# Mutating a nanobody against an E. coli putative DNA repair protein

The target is a putative DNA repair protein from Escherichia coli, possibly a single domain of it.

Target sequence: MNRTEVHPREVIKRALYHNAAAVVLAHNHPSGEVTPSKADRLITERLVQALGLVDIRVPDHLIVGGSQVFSFAEHGLL

Starting nanobody, numbered sequentially along the chain: DVQLVESGGGLVQPGGSLRLSCAASGFTTEIFLFGWFRQAPGKEREFIGAIIVEDGSIYYAVSEKGRFTISRDNSKNTLYLQMNSLRPEDTAVYYCAAGTIPDDEDGGRNTDIYWGQGTLVTVSS

Computed backbone of the complex, before any changes:
């Protein structure tokens, strides 16, 4: 499922509710294309900033398309 | 224009109390997260706690031991930090921060994080 527009507020609320020290972001591209869009990179940057406000780290963001996975961290984007 | 202004810092003796205020102004988008941080000289910034403005839920850093209480005045868009039983190691510059984190199709575009300039708290005999 495509979760890029998933709801930054809900990610933050859930991380705070569970007292998380870190969050790995993940979302699905139904097309199978795992290259991040400009929107994916922007939301990732903004989520890192927002979660940093409450001292929660984002070590990676994964895009899943079928059997393929793109890691922001492996590509130097995080 | 958006501003966060901290006030209430000063010199206090160990065991004393202070109440810090953070007045938010100029926001055209509703604040979602409103919180307190501190930074002692030569140390990393330390999260104290934050409030989710939408529902009033308050979350404190895991290391926080219950001496500090966060509250907000809904009518004045002002965040407070009540600090009790102060110790010399609480000496730091205290910052408030606010996030406008929309949860819509433009969510990523309108997310902004704002910081105040800080207010100094010195705990010393």
């Amino acid at each position: 499922m495509n979760r890029t527009e998933v709801h930054p507020r809900e990610v933050i609320k859930r991380a705070l509710y569970h007292n998380a020290a870190a969050v790995v972001l993940a979302h699905n591209h139904p097309s199978g294309e795992v290259t991040p869009s400009k929107a994916d990179r922007l939301i990732t940057e903004r989520l890192v900033q927002a979660l940093g406000l409450v001292d929660i780290r984002v070590p990676d963001h994964l895009i899943v398309g079928g059997s393929q996975v793109f890691s922001f961290a492996e590509h130097g984007l995080l | 224009d958006v501003q966060l202004v901290e006030s209430g810092g000063g010199l206090v003796q160990p065991g004393g109390s202070l109440r810090l205020s953070c007045a938010a102004s100029g926001f055209t988008t509703e604040i979602f997260l409103f919180g307190w941080f501190r930074q002692a000289p030569g140390k990393e910034r330390e999260f104290i706690g934050a409030i989710i403005v939408e529902d009033g839920s308050i979350y404190y850093a895991v290391s926080e031991k219950g001496r500090f209480t966060i509250s907000r005045d809904n009518s004045k868009n002002t965040l407070y930090l009540q600090m009790n039983s102060l110790r010399p190691e609480d000496t730091a510059v205290y910052y408030c921060a606010a996030g406008t984190i929309p949860d819509d199709e433009d969510g990523g575009r309108n997310t902004d994080i704002y910081w105040g300039q800080g207010t100094l708290v010195t705990v010393s005999s």

Every structure and binding effect here is a computed estimate, and none has been measured.

## Design 1: p.Ala97Leu

The nanobody's Ala97, in CDR3, rests against target Leu53. With p.Ala97Leu, the design is predicted to bind worse. No reliable binding geometry emerges, so the reason is uncertain, but there may be too little room for leucine. The starting design remains the running best.

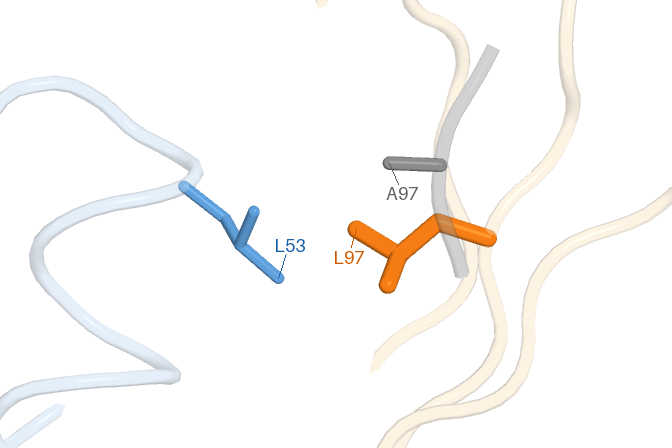
The p.Ala97Leu mutation beside target Leu53, with the old side chain gray, the new one orange and the target blue. The close-ups each come from a single predicted structure, whose polar contacts are dashed; the text goes by what most predictions agree on, which may be fewer bonds.

## Design 2: p.Ile101Gln

In CDR3, Ile101 touches target Pro8, Ile12 and Ala50, and its backbone hydrogen-bonds to target Arg9. The p.Ile101Gln variant shows reduced predicted binding and is dropped. Its placement is uncertain, but a polar amide plausibly suits this greasy patch poorly.

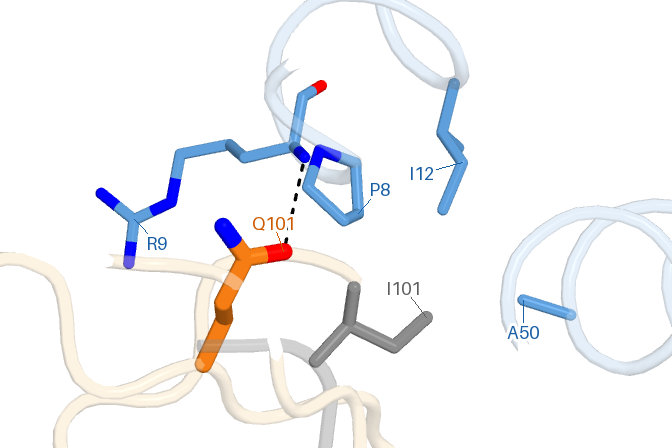
The p.Ile101Gln mutation with target Pro8, Arg9, Ile12 and Ala50.

## Design 3: p.Tyr59Ala

Tyr59, in CDR2, leans on target Leu16. With p.Tyr59Ala, modelled binding suffers, so tyrosine stays. The complex cannot be modelled with confidence; perhaps a methyl group is too small to cover the leucine.

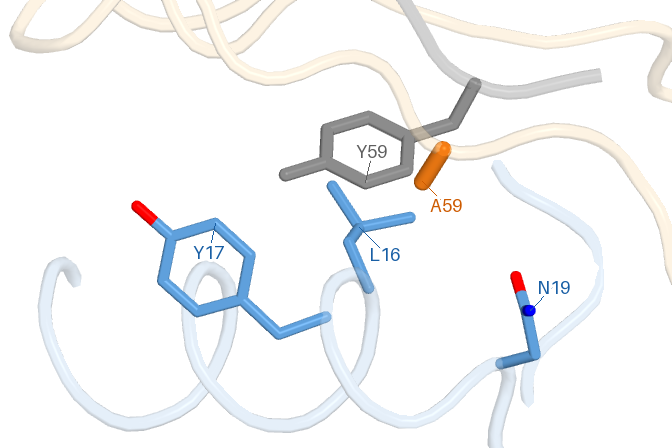
The p.Tyr59Ala mutation with target Leu16, Tyr17 and Asn19.

## Design 4: p.Tyr59Leu

Leucine now replaces the same nanobody ring beside target Leu16. For p.Tyr59Leu, binding is expected to deteriorate, and the running best stands. There are no trustworthy contacts to read, but hydrophobicity alone seems insufficient here.

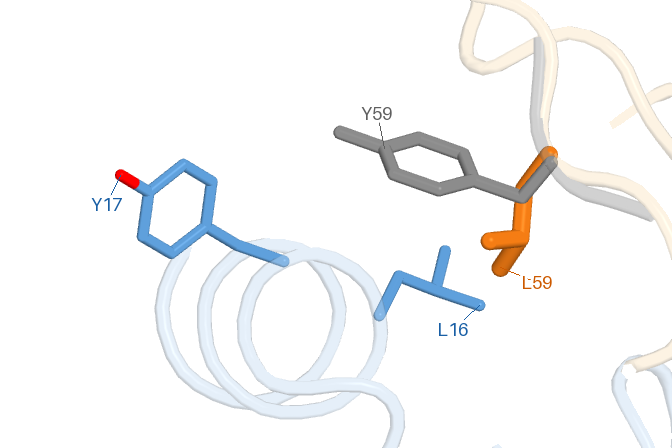
The p.Tyr59Leu variant laid onto the earlier design's pose, with target Leu16 and Tyr17.

## Design 5: p.Tyr59Phe

This mutation removes only the hydroxyl from the nanobody ring touching target Leu16. The predicted change in binding is essentially none, so Tyr59 stays. Phenylalanine contacts target Leu16 and Tyr17. Taken with the alanine and leucine results, this suggests that the aromatic ring matters more than its hydroxyl.

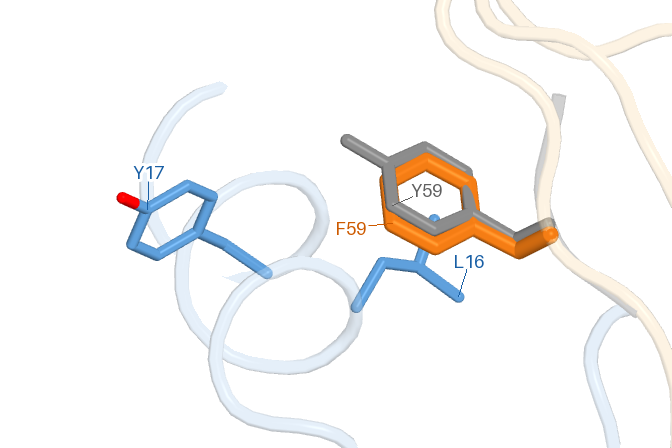
The p.Tyr59Phe mutation with target Leu16 and Tyr17.

## Design 6: p.Asn110Trp

Asn110, in CDR3, has no consistent contact with the target. Against the running best, p.Asn110Trp loses on predicted binding and is discarded. How this variant sits is unclear, though the bulky indole may crowd the interface or reshape the loop.

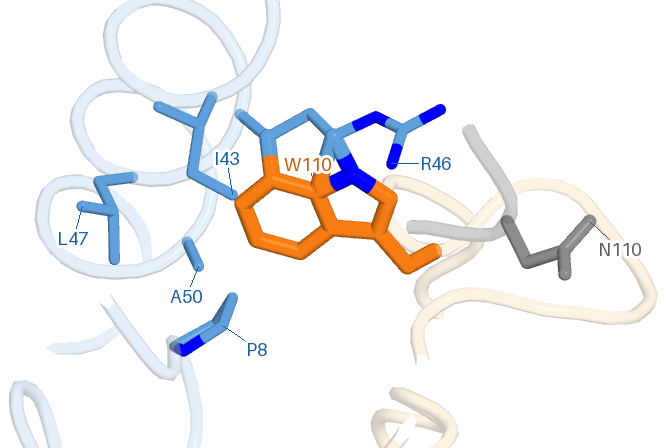
The p.Asn110Trp mutation with target Pro8, Ile43, Arg46, Leu47 and Ala50.

## Design 7: p.Asn110Thr

Here the nanobody's unengaged Asn110 becomes threonine. The variant is predicted to bind about the same and is not kept. Thr110 reaches target Arg46 and nanobody Glu105 meets target Ile43, while nanobody Ile113 leaves target Ala50. A small residue seems tolerated, with gains and losses perhaps cancelling.

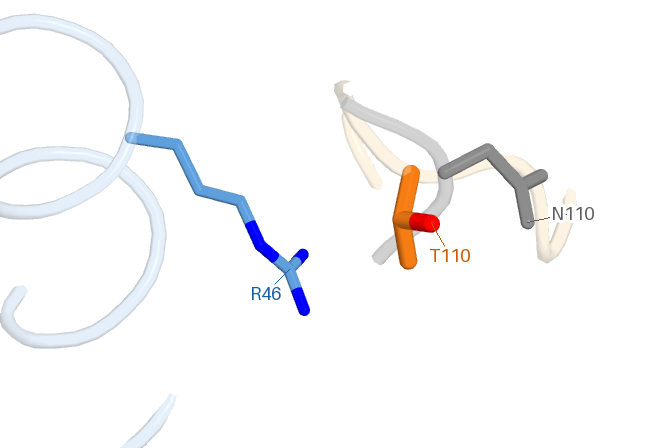
The p.Asn110Thr mutation with target Arg46.

## Design 8: p.Gly99Ile

Gly99, in CDR3, only grazes target Leu53. The p.Gly99Ile variant shows greatly improved predicted binding and becomes the running best.

Ile99 nestles against target Ala50 and Leu53, probably filling a hydrophobic gap that glycine leaves open beside the helix. Other contacts shift too: nanobody Ile52 reaches target Lys13, nanobody Ile101 trades packing against target Ile12 for Arg9, and nanobody Thr111 eases away from target Arg46.

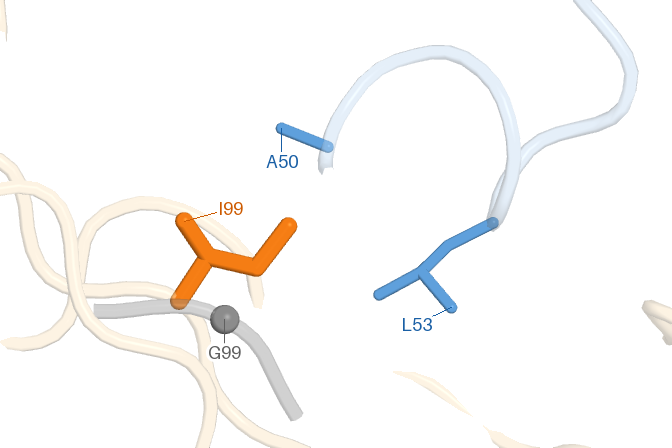
The p.Gly99Ile mutation with target Ala50 and Leu53.

## Design 9: p.Tyr59Arg, p.Ile101Val and p.Asp103Arg

In the running best, Tyr59 touches target Leu16 and Tyr17, Ile101 touches target Pro8 and Arg9, and Asp103 brushes that same arginine. With these three mutations, computed binding suffers, and none is retained.

Arg59 keeps tyrosine's partners, Val101 loses target Pro8, and Arg103 puts positive charge beside target Arg9. Nanobody Ile99 also loses target Ala50. Repulsion and thinner packing are both plausible causes, but no single mutation can be blamed.

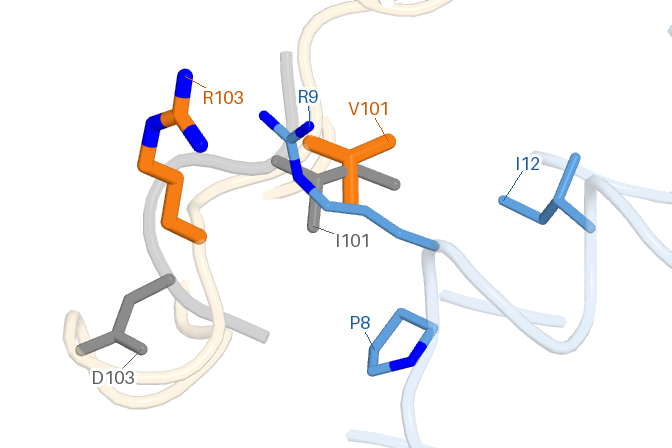
The p.Ile101Val and p.Asp103Arg mutations with target Pro8, Arg9 and Ile12.

## Design 10: p.Ile52Ala

Ile52, in CDR2, lies against target Lys13 and Leu16. For p.Ile52Ala, binding is expected to deteriorate sharply, so isoleucine stays. The prediction settles on no dependable arrangement. Alanine is presumably too short to reach the leucine and the lysine's hydrocarbon stem.

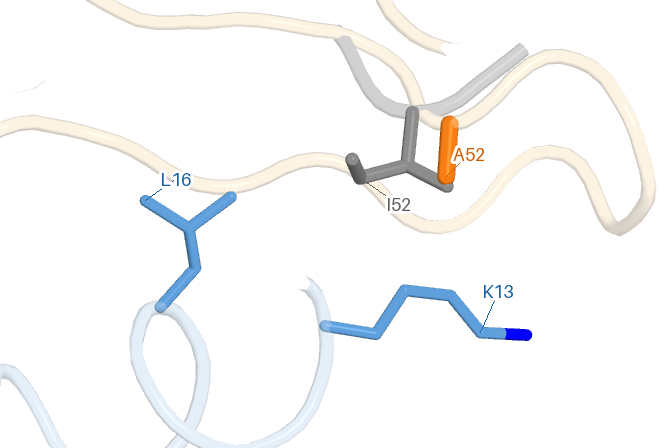
The p.Ile52Ala mutation with target Lys13 and Leu16.

## Design 11: p.Asp104Ser

In CDR3, Asp104 contacts target His7 and Arg9 and hydrogen-bonds to the latter's backbone. The computed change in binding for p.Asp104Ser is about nil, and the running best stands. Serine makes no lasting target contact, which suggests that aspartate's interactions bring little net benefit.

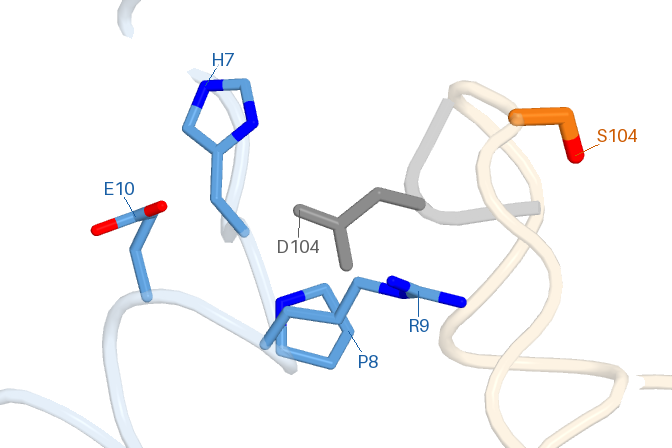
The p.Asp104Ser mutation with target His7, Pro8, Arg9 and Glu10.

## Design 12: p.Ile52Phe

An aromatic ring replaces the nanobody's Ile52, next to target Lys13 and Leu16. Against the running best, p.Ile52Phe loses heavily on predicted binding and is dropped.

Phe52 keeps both partners and adds target Ile12. Nanobody Glu54 gains a salt bridge to target Arg9, while nanobody Leu33 swaps target Val54 for Leu16. These contacts do not explain the loss, though the ring may fit only with strain.

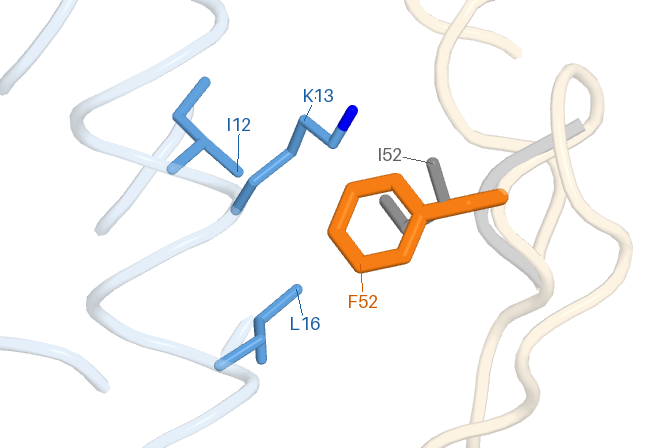
The p.Ile52Phe mutation with target Ile12, Lys13 and Leu16.

## Design 13: p.Ile52Asp, p.Pro102Trp and p.Asp104Lys

On the nanobody, Ile52 touches target Lys13 and Leu16, Pro102's backbone hydrogen-bonds to target Arg9, and Asp104 contacts target His7 and Arg9. The triple variant is predicted to bind far worse and is discarded.

It cannot be placed reliably. Lost hydrophobic packing at 52, a reshaped loop at 102 and positive charge near target Arg9 could each contribute.

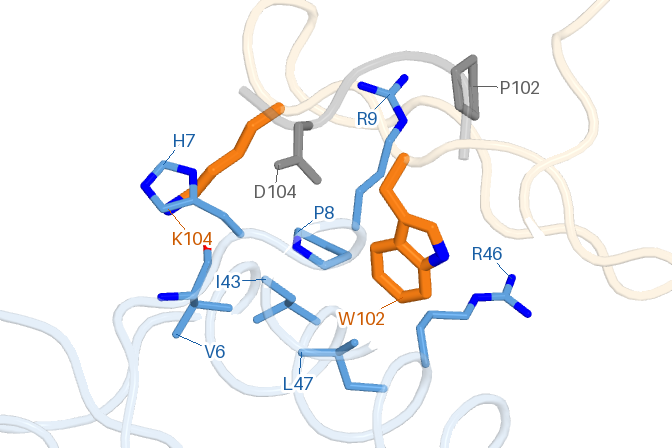
The p.Asp104Lys and p.Pro102Trp mutations laid onto the earlier design's pose, with target residues including His7, Pro8, Arg9 and Arg46.

## Design 14: p.Thr111Val

Thr111, in CDR3, makes only glancing contact with target Arg46. The p.Thr111Val variant shows improved modelled binding and becomes the running best.

Val111 sits against target Pro8 and Arg46, although nanobody Leu33 loses target Val54. Exchanging a hydroxyl for a methyl preserves the branched shape and probably better suits the proline ring and the arginine's aliphatic stretch.

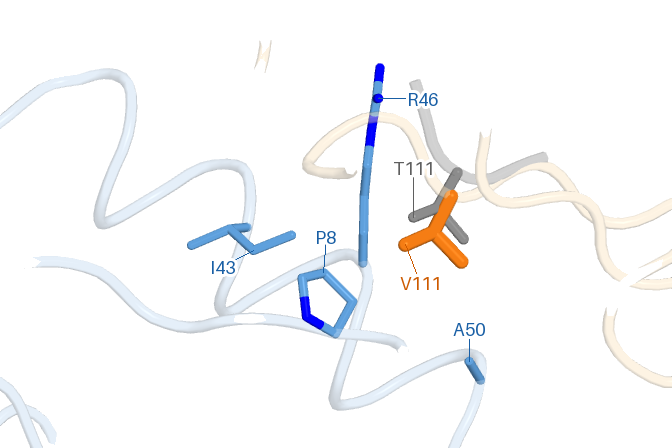
The p.Thr111Val mutation with target Pro8, Ile43, Arg46 and Ala50.

## Design 15: p.Phe32Leu

Phe32, in CDR1, spans target Arg9, Ile12 and Lys13. With p.Phe32Leu, predicted binding suffers, so phenylalanine stays.

Leucine touches the same residues, leaving no obvious local explanation. Elsewhere, packing is lost between nanobody Glu54 and target Lys13, and between nanobody Arg109 and target Ile43. The broad ring may simply cover this helix face better.

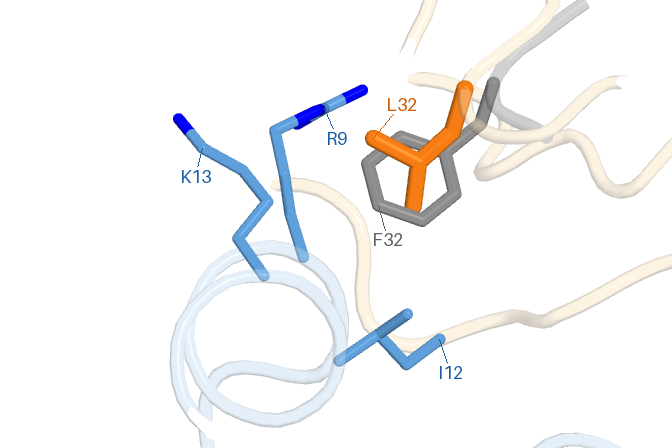
The p.Phe32Leu mutation with target Arg9, Ile12 and Lys13.

## Design 16: p.Gly108Arg, p.Arg109Glu and p.Asn110Ser

In CDR3, Gly108 skims target Pro8 and Asn110 has no stable partner. Arg109 forms salt bridges with target Glu5 and Asp40, touches target Ala39 and Ile43, and hydrogen-bonds to that alanine's backbone. For the triple variant, binding is expected to improve, and it becomes the running best.

Glu109 engages a different spot, touching target Pro8 and forming both a salt bridge with target Arg9 and a hydrogen bond to its backbone. Arg108 only brushes target Arg3 and Ala39, Ser110 grazes target Ile43, and nanobody Ile113 gains target Ala50. The new charge pair may help, but the credit belongs to the three mutations together.

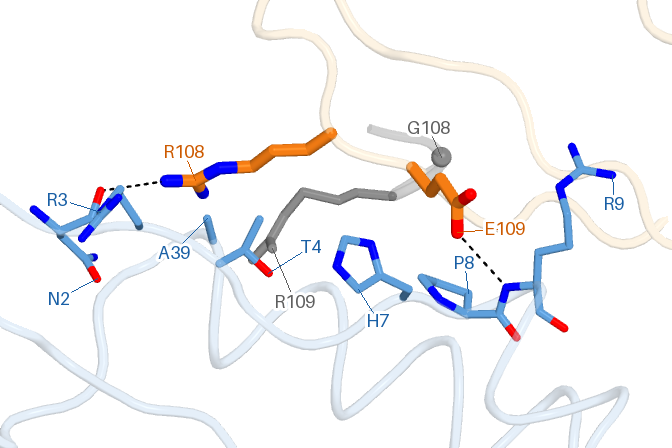
The p.Arg109Glu and p.Gly108Arg mutations with target residues including Arg3, Pro8, Arg9 and Ala39.

## What this target wants from a binder

Design 16 is the overall best, carrying p.Gly99Ile, p.Gly108Arg, p.Arg109Glu, p.Asn110Ser and p.Thr111Val. It is predicted to bind far better than the start, with a confidently modelled interface.

Final sequence: DVQLVESGGGLVQPGGSLRLSCAASGFTTEIFLFGWFRQAPGKEREFIGAIIVEDGSIYYAVSEKGRFTISRDNSKNTLYLQMNSLRPEDTAVYYCAAITIPDDEDGRESVDIYWGQGTLVTVSS

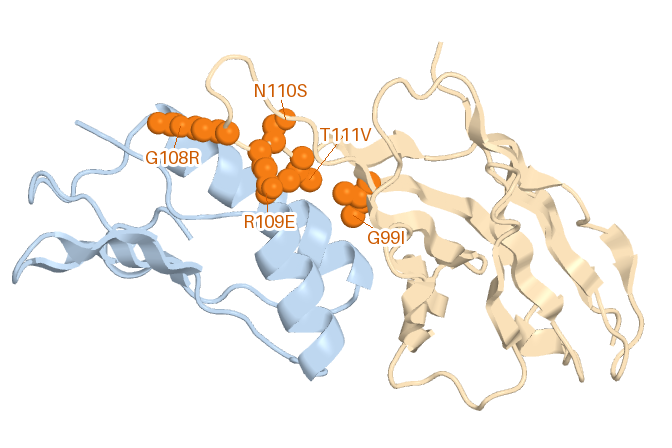
The whole final complex, with the target pale blue, the nanobody pale orange and side chains that differ from the start as orange spheres.

The predictions favor hydrophobic cover for the target helix bearing Ala50, Leu53 and Val54. Nanobody Ile99 and Ile113 supply it, alongside framework Phe37, Phe47 and Trp115. Isoleucine at 99 gives the largest predicted gain, while position 97 does better as alanine than as leucine.

Along the target helix from Pro8 to Tyr17, they favor aromatic rings at nanobody positions 32 and 59, isoleucine at 52 and 101, and valine at 111. Acidic side chains complement the basic residues there: nanobody Glu54 pairs with target Arg9 and Lys13, and Glu109 with the same arginine, although neither glutamate is tested alone.

The predictions argue against shrinking or enlarging nanobody Ile52, making position 101 polar, or adding much bulk at 97 or 110. Positive charge at 103 or 104, near target Arg9, also looks best avoided, though that evidence comes only from combined mutations.